# A nanobody against a Sphingobacterium DUF1573 protein

A phenylalanine near the end of the chain, just after a run of lysines, marked our site on a DUF1573 domain-containing protein from Sphingobacterium. The binder was a 118-residue nanobody. Every structure and binding effect here was computed, and however plausible, none was measured.

The target: MKFLVLVVATFFLFSCVQNSQKSEADTIQNINTQSNAEIQFDKEKVDFGIIPQDTLVTALYQIKNIGSDTLKITDIQPDCSCTSFYVSKFKIAPNDTASVKLNINTFHKHGNIEQYTVLVTNTKKKFYSLKNTAIVN

The starting nanobody: QVQLQESGGGLVQAGGSLRLSCAASAAEEPPILMGWYRQAPGKERAAAAAASPSGKSWAADSVKGRFTISRDNAKNTVYLQMNSLKPEDTAVYYCAALPGSLGPDFYWGQGTQVTVSS

This is the structural model for those sequences.
Amino acid sequence: MKFLVLVVATFFLFSCVQNSQKSEADTIQNINTQSNAEIQFDKEKVDFGIIPQDTLVTALYQIKNIGSDTLKITDIQPDCSCTSFYVSKFKIAPNDTASVKLNINTFHKHGNIEQYTVLVTNTKKKFYSLKNTAIVN
Amino acid sequence: QVQLQESGGGLVQAGGSLRLSCAASAAEEPPILMGWYRQAPGKERAAAAAASPSGKSWAADSVKGRFTISRDNAKNTVYLQMNSLKPEDTAVYYCAALPGSLGPDFYWGQGTQVTVSS
Repeated sequence: MKFLVLVVATFFLFSCVQNSQKSEADTIQNINTQSNAEIQFDKEKVDFGIIPQDTLVTALYQIKNIGSDTLKITDIQPDCSCTSFYVSKFKIAPNDTASVKLNINTFHKHGNIEQYTVLVTNTKKKFYSLKNTAIVN
Repeated sequence: QVQLQESGGGLVQAGGSLRLSCAASAAEEPPILMGWYRQAPGKERAAAAAASPSGKSWAADSVKGRFTISRDNAKNTVYLQMNSLKPEDTAVYYCAALPGSLGPDFYWGQGTQVTVSS
């Protein structure tokens, strides 16, 4: 009888679907499991003052986890391709520190510039902005 | 100084959809982040979703796959498409903008009520 294979395949699919449930219970659990990480910056702005064109300048920010859960940096988004970043660690234990370094290239820049970088975290506020300013001659 | 105007809240049955909008006015420059926070009864205000001018977006784990944020930079407007709504989504939804000038704090809208009935 050529139909035994169809019965086995159908039974397999139904069993897998019915045994797999990570629905409302997992979602409710995630809503109740809030991060108690809290971030503190040494500063939220660096002003480079007057700088020449075609200069690479570096802003250094120190962050501290002043909360009780691990602080996680989940994304970093500079507002332009002129800026690269380095982060010493993306998971920061309670009471520990990390550094964020922003390298800003002033090539083809003129006058007053404002550069922003968004940090995305697992804190309640979630989003933080680092501001860098200069006047490029 | 940024002024934020929200709209699109209301009452909806579970499984339904709503679309929130928020227009930023009096901004000299486009905000570097626009998004939505929500405050459920008896709870603290928490981030729901946010978008950058470049189209990068972020969403809280509790709404990923159900909420979609989009941004119209020409109108300085952010939209929150909320699908598959649950009673747990009942909250006041606040538009938030991070202009980047004048420090690290968000500007906030007045809030719009979203109520999801079972």

Numbering ran sequentially along each chain, with no antibody scheme. In the starting model, the binder's L33, A50, W58 and F106 surrounded that phenylalanine, target F127. Each step modified the current lead, initially this design, and was compared with it.

## Step 1: L98→Q

With L98→Q in CDR3, computed binding went down. The leucine had rested against target S129, and the variant could not be placed with confidence. A polar amide probably suited this spot less well than a hydrocarbon.

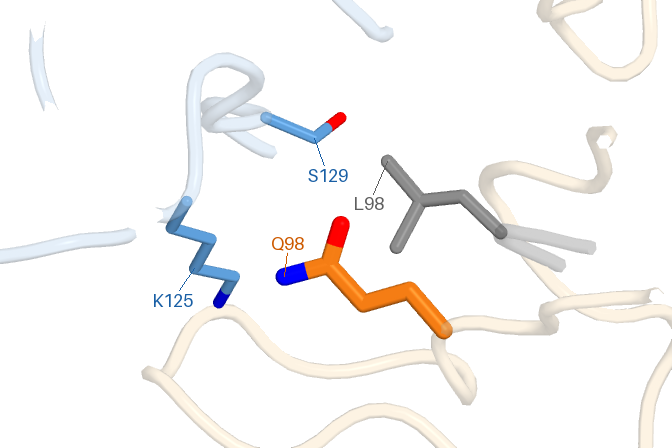
L98→Q near target K125 and S129, with the old side chain gray, the new one orange and target residues blue. Each close-up shows one of several predicted models, with close polar atoms joined by dashes; the discussion ignores those that don't recur across predictions.

## Step 2: G100→I/F106→M

The CDR3 pair G100→I/F106→M was predicted to be neutral, and the lead stood. G100 had made a backbone hydrogen bond to target Y116, while F106 lay against target K125 and F127. Methionine kept the position hydrophobic, but without a reliable pose, the new contacts were unknown.

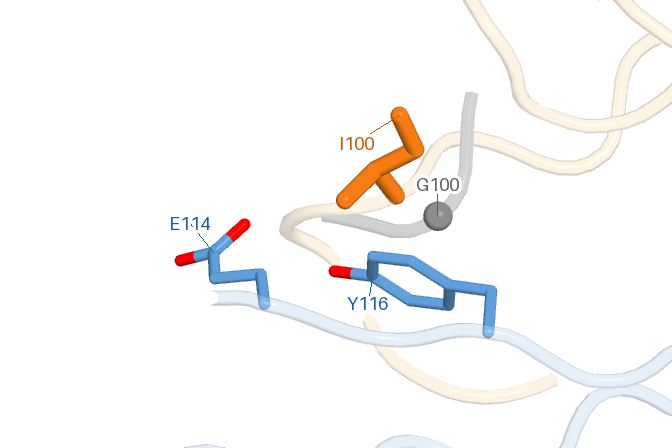
G100→I beside target E114 and Y116.

## Step 3: A50→W/P104→A

A50→W in CDR2, with P104→A in CDR3, was computed to be unfavorable. A50 had touched target F127; P104 had met target E44 and hydrogen-bonded to K125 through its backbone. The variant's pose was uncertain. Tryptophan may have crowded F127, or alanine loosened the loop.

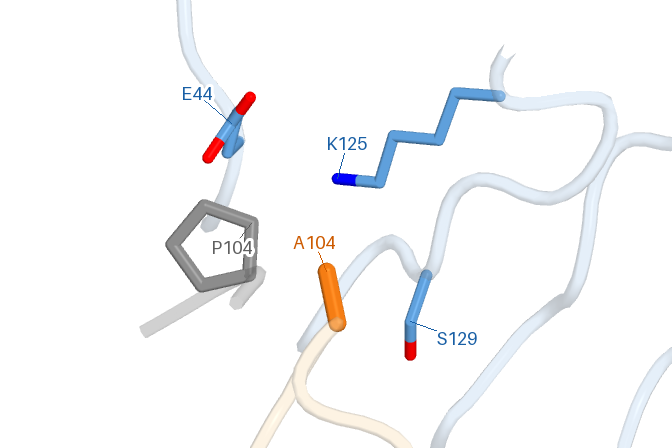
P104→A with target E44, K125 and S129.

## Step 4: L33→D/W58→M

We next come to L33→D/W58→M, in CDR1 and CDR2, which was expected to hurt. Both original residues had contacted target F127, and W58 also reached Q77 and V120 and hydrogen-bonded to D75. No dependable pose emerged. Either a charge beside the phenyl ring or the loss of the broad indole could have been responsible.

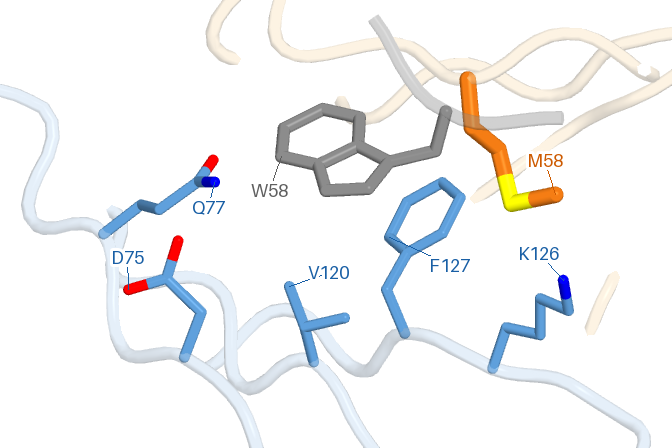
W58→M among target D75, Q77, V120, K126 and F127.

## Step 5: E29→N/L33→E

Computed binding went down for E29→N/L33→E, both in CDR1. E29 had sat near target E114, so asparagine should have eased a repulsion. Glutamate at 33, however, put a charge where leucine had met F127. That may have outweighed any relief, although the pose was too uncertain to tell.

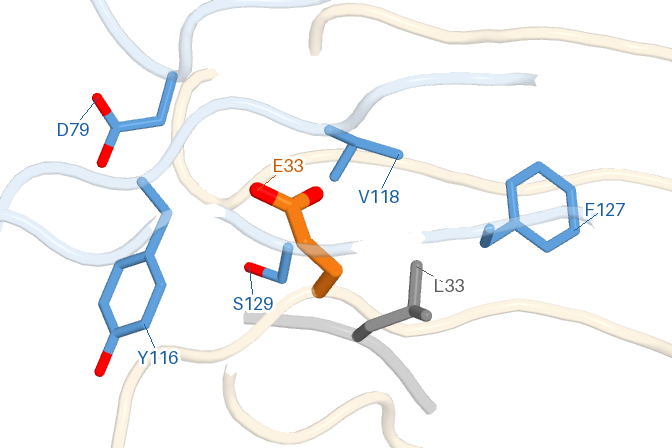
L33→E with target D79, Y116, V118, F127 and S129.

## Step 6: L33→Q/F106→L

L33→Q/F106→L was predicted to be deleterious. It altered two neighbors of target F127, making one polar and the other smaller. Weaker nonpolar packing was a possible cause, but the variant had no trustworthy placement.

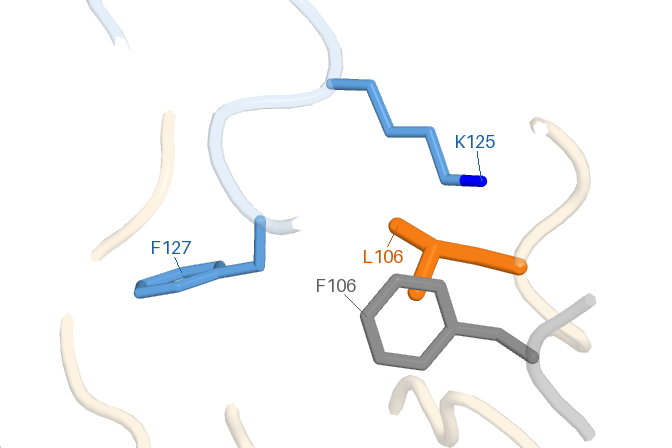
F106→L beside target K125 and F127.

## Step 7: L33→G/G100→T

The combination L33→G/G100→T was expected to hurt. Glycine removed the side chain that had met target F127, while threonine restricted the backbone that had bonded to Y116. With the pose unresolved, either might have mattered.

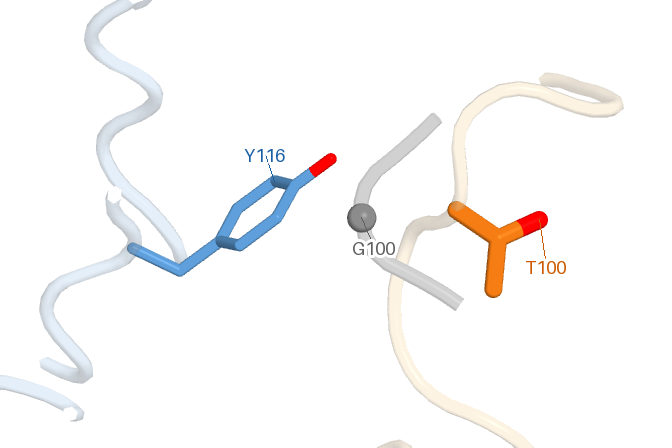
G100→T near target Y116, with the variant laid onto the earlier design's pose.

## Step 8: L33→V/G100→V

For L33→V/G100→V, computed binding was essentially unchanged, so the starting design remained the current lead. This pose was also uncertain. Still, valine was the only replacement at 33 to keep a hydrocarbon side chain, and the only one without a predicted loss. That suggested a nonpolar preference beside target F127, though every test included a second substitution.

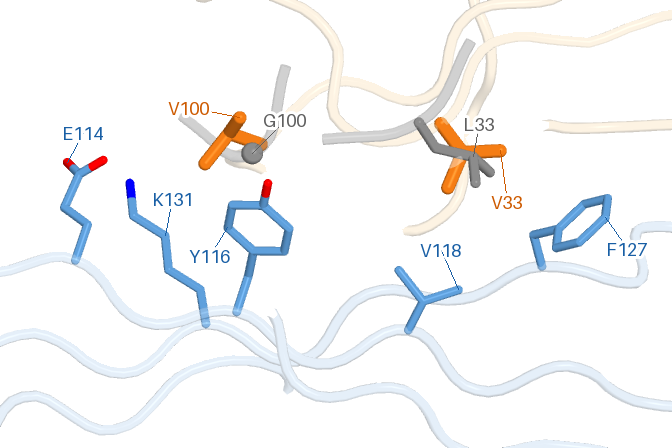
G100→V and L33→V with target E114, Y116, V118, F127 and K131.

## Step 9: P31→L/K56→R

P31→L/K56→R, in CDR1 and CDR2, was predicted to be beneficial and became the current lead. Neither residue at 31 made steady target contact. Arginine kept the lysine's packing against target Q77 and added a salt bridge to D75, plausibly through its broader charged group.

The pose also shifted. Binder E29 no longer sat close to target E114, and W58 traded D75 and Q77 for K126. Neither substitution could be credited alone.

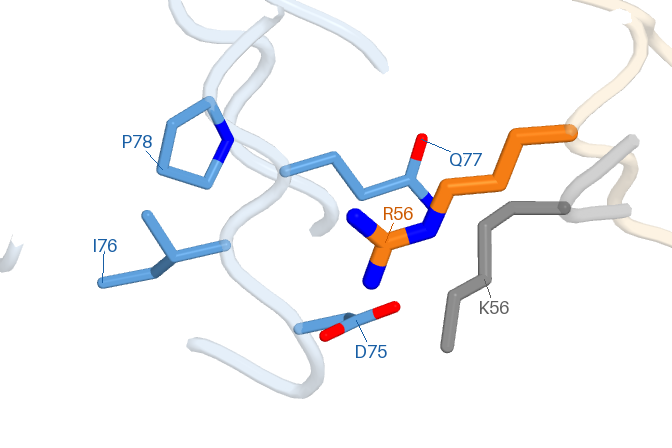
K56→R near target D75, I76, Q77 and P78.

## Step 10: P104→N

Computed binding went up with P104→N, which was carried forward. Asparagine retained the backbone hydrogen bond to target K125 but lost the proline's packing there, while binder L102 gained contact with target E44. Removing the proline ring may have let CDR3 settle differently; the contacts at 104 did not themselves explain the gain.

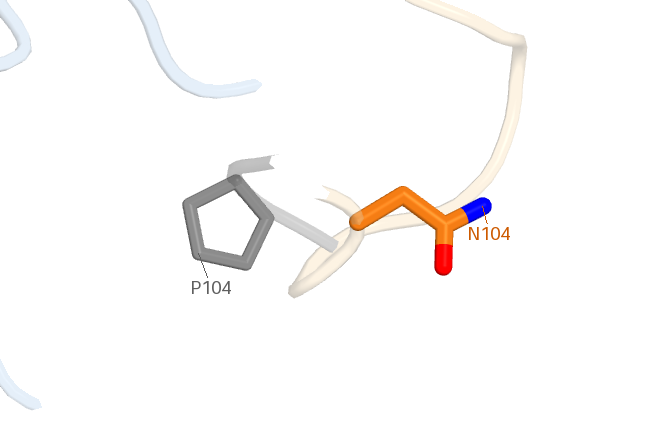
P104→N with the old binder laid onto the new pose and no target residue close enough to be drawn.

## Step 11: S57→I/F106→D

S57→I/F106→D was computed to be strongly favorable and gave a new lead. In CDR2, serine had made no steady contact, and isoleucine only grazed target Q77. Position 106 exchanged packing on target K125 and F127 for a salt bridge to K125. Meanwhile, binder L33 gained target V118, and L98 gained F127 and S129.

An acid suited the lysine-rich loop, and removing the ring may have let the leucines close in. Neither substitution was tested separately, however.

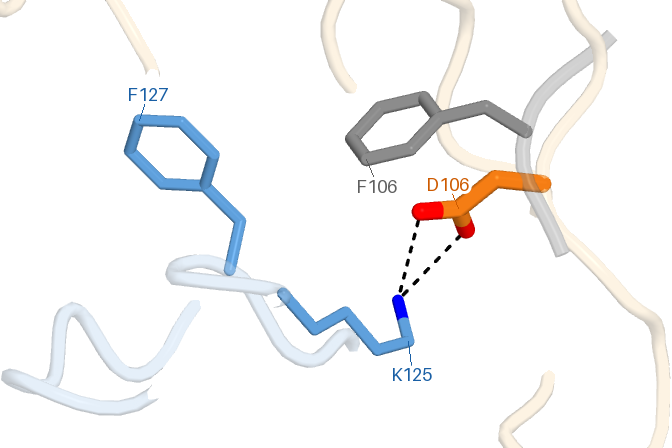
F106→D beside target K125 and F127.

## Step 12: E28→G/G103→L

E28→G/G103→L was predicted to be neutral and was not kept. Position 28, in CDR1, had no stable contact either way. In CDR3, leucine packed against target E44, which glycine had only brushed, but binder L102 lost target L130. These changes may have cancelled.

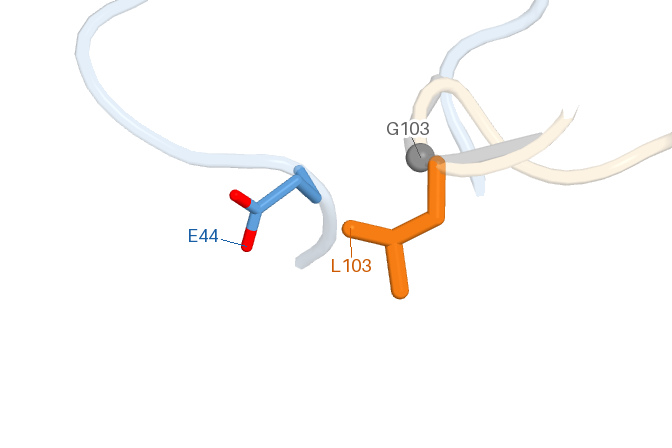
G103→L beside target E44.

## Step 13: L98→Q/G103→L

With L98→Q/G103→L, computed binding went down sharply. Glutamine replaced packing on target F127 and S129 with hydrogen bonds to S129 and the F127 backbone. Binder L103 and S101 engaged target E44, but P30 lost Y116, and G100 lost its backbone bond to S129.

Given step 1, glutamine was the likelier cause. Its new hydrogen bonds apparently did not repay the cost of shedding water and losing nonpolar contact.

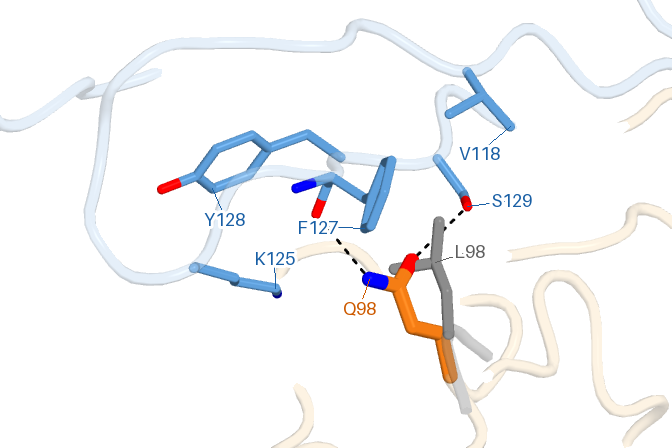
L98→Q among target V118, K125, F127, Y128 and S129.

## Step 14: A50→V/L102→N

A50→V/L102→N was predicted to be strongly deleterious. Valine still touched target F127. In CDR3, L102 had nestled among target F41, E44, Y128, S129 and L130; asparagine kept only F41 and E44, adding hydrogen bonds to both. The pose moved, and binder I32 and L98 lost target S129. Leaving that largely hydrophobic patch was a plausible cause, though the bulkier valine could have contributed.

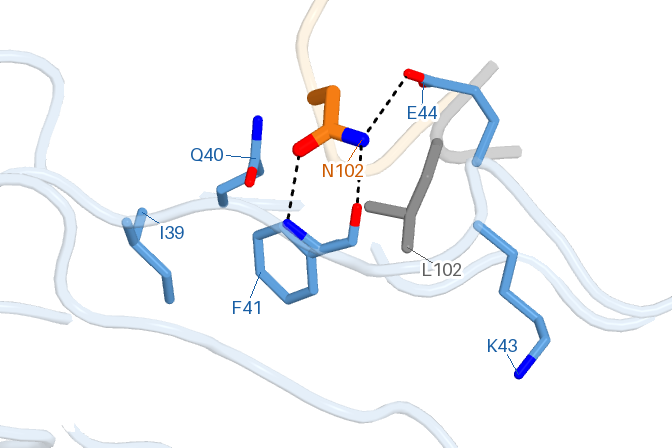
L102→N near target I39, Q40, F41, K43 and E44, with the old binder laid onto the new pose.

## Step 15: G103→L

On its own, G103→L left computed binding about level, and the lead stayed. Closer packing against target E44 apparently added little. This strengthened the case that glutamine at 98 drove the loss in step 13.

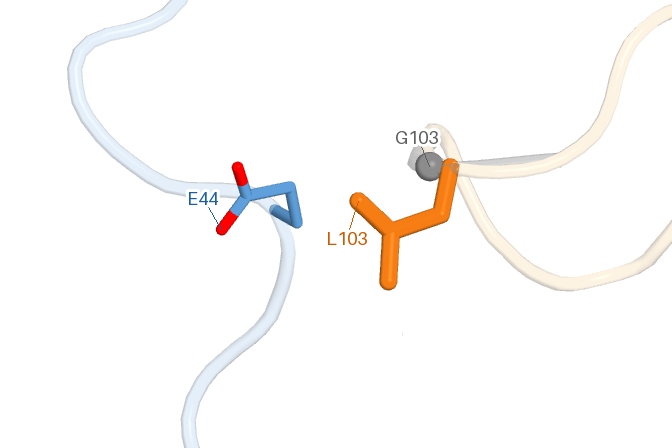
G103→L alone, next to target E44.

## What the predictions favored

The best design came from step 11 and carried P31→L/K56→R/S57→I/P104→N/F106→D. Its modelled interface was confident, and its computed binding was far above the starting design's.

Its sequence: QVQLQESGGGLVQAGGSLRLSCAASAAEEPLILMGWYRQAPGKERAAAAAASPSGRIWAADSVKGRFTISRDNAKNTVYLQMNSLKPEDTAVYYCAALPGSLGNDDYWGQGTQVTVSS

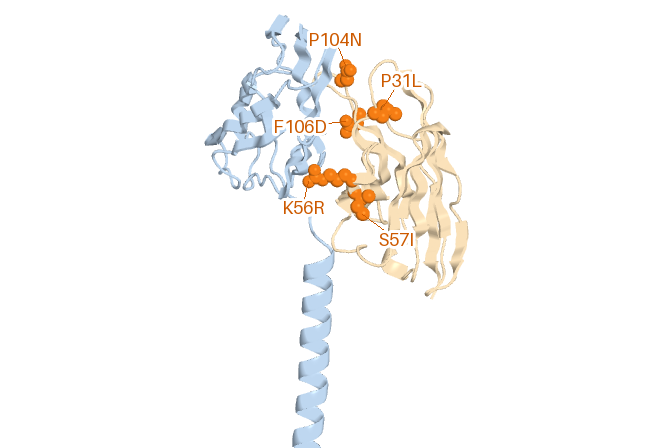
The final complex, with the target pale blue, the binder pale orange and side chains that differ from the start as orange spheres.

The predictions favored nonpolar side chains around target F127, supplied by binder L33, A50, W58 and L98, with L102 reaching target F41, Y128 and L130. Binder P30 and I32 covered target Y116. At the lysine-rich loop, the preferred design paired D106 with target K125 and the binder's framework E44 with target K124. Asparagine was favored over proline at 104. R56 lay against target Q77, although its salt bridge to D75 was not seen in the final model.

The clearest thing to avoid was glutamine at 98. Paired substitutions also cautioned against polar residues or glycine at 33, asparagine at 102, added bulk at 50 and losing the tryptophan at 58. In these models, this target favored keeping its hydrophobic patches covered, even over extra hydrogen bonds, and meeting its lysines with acids.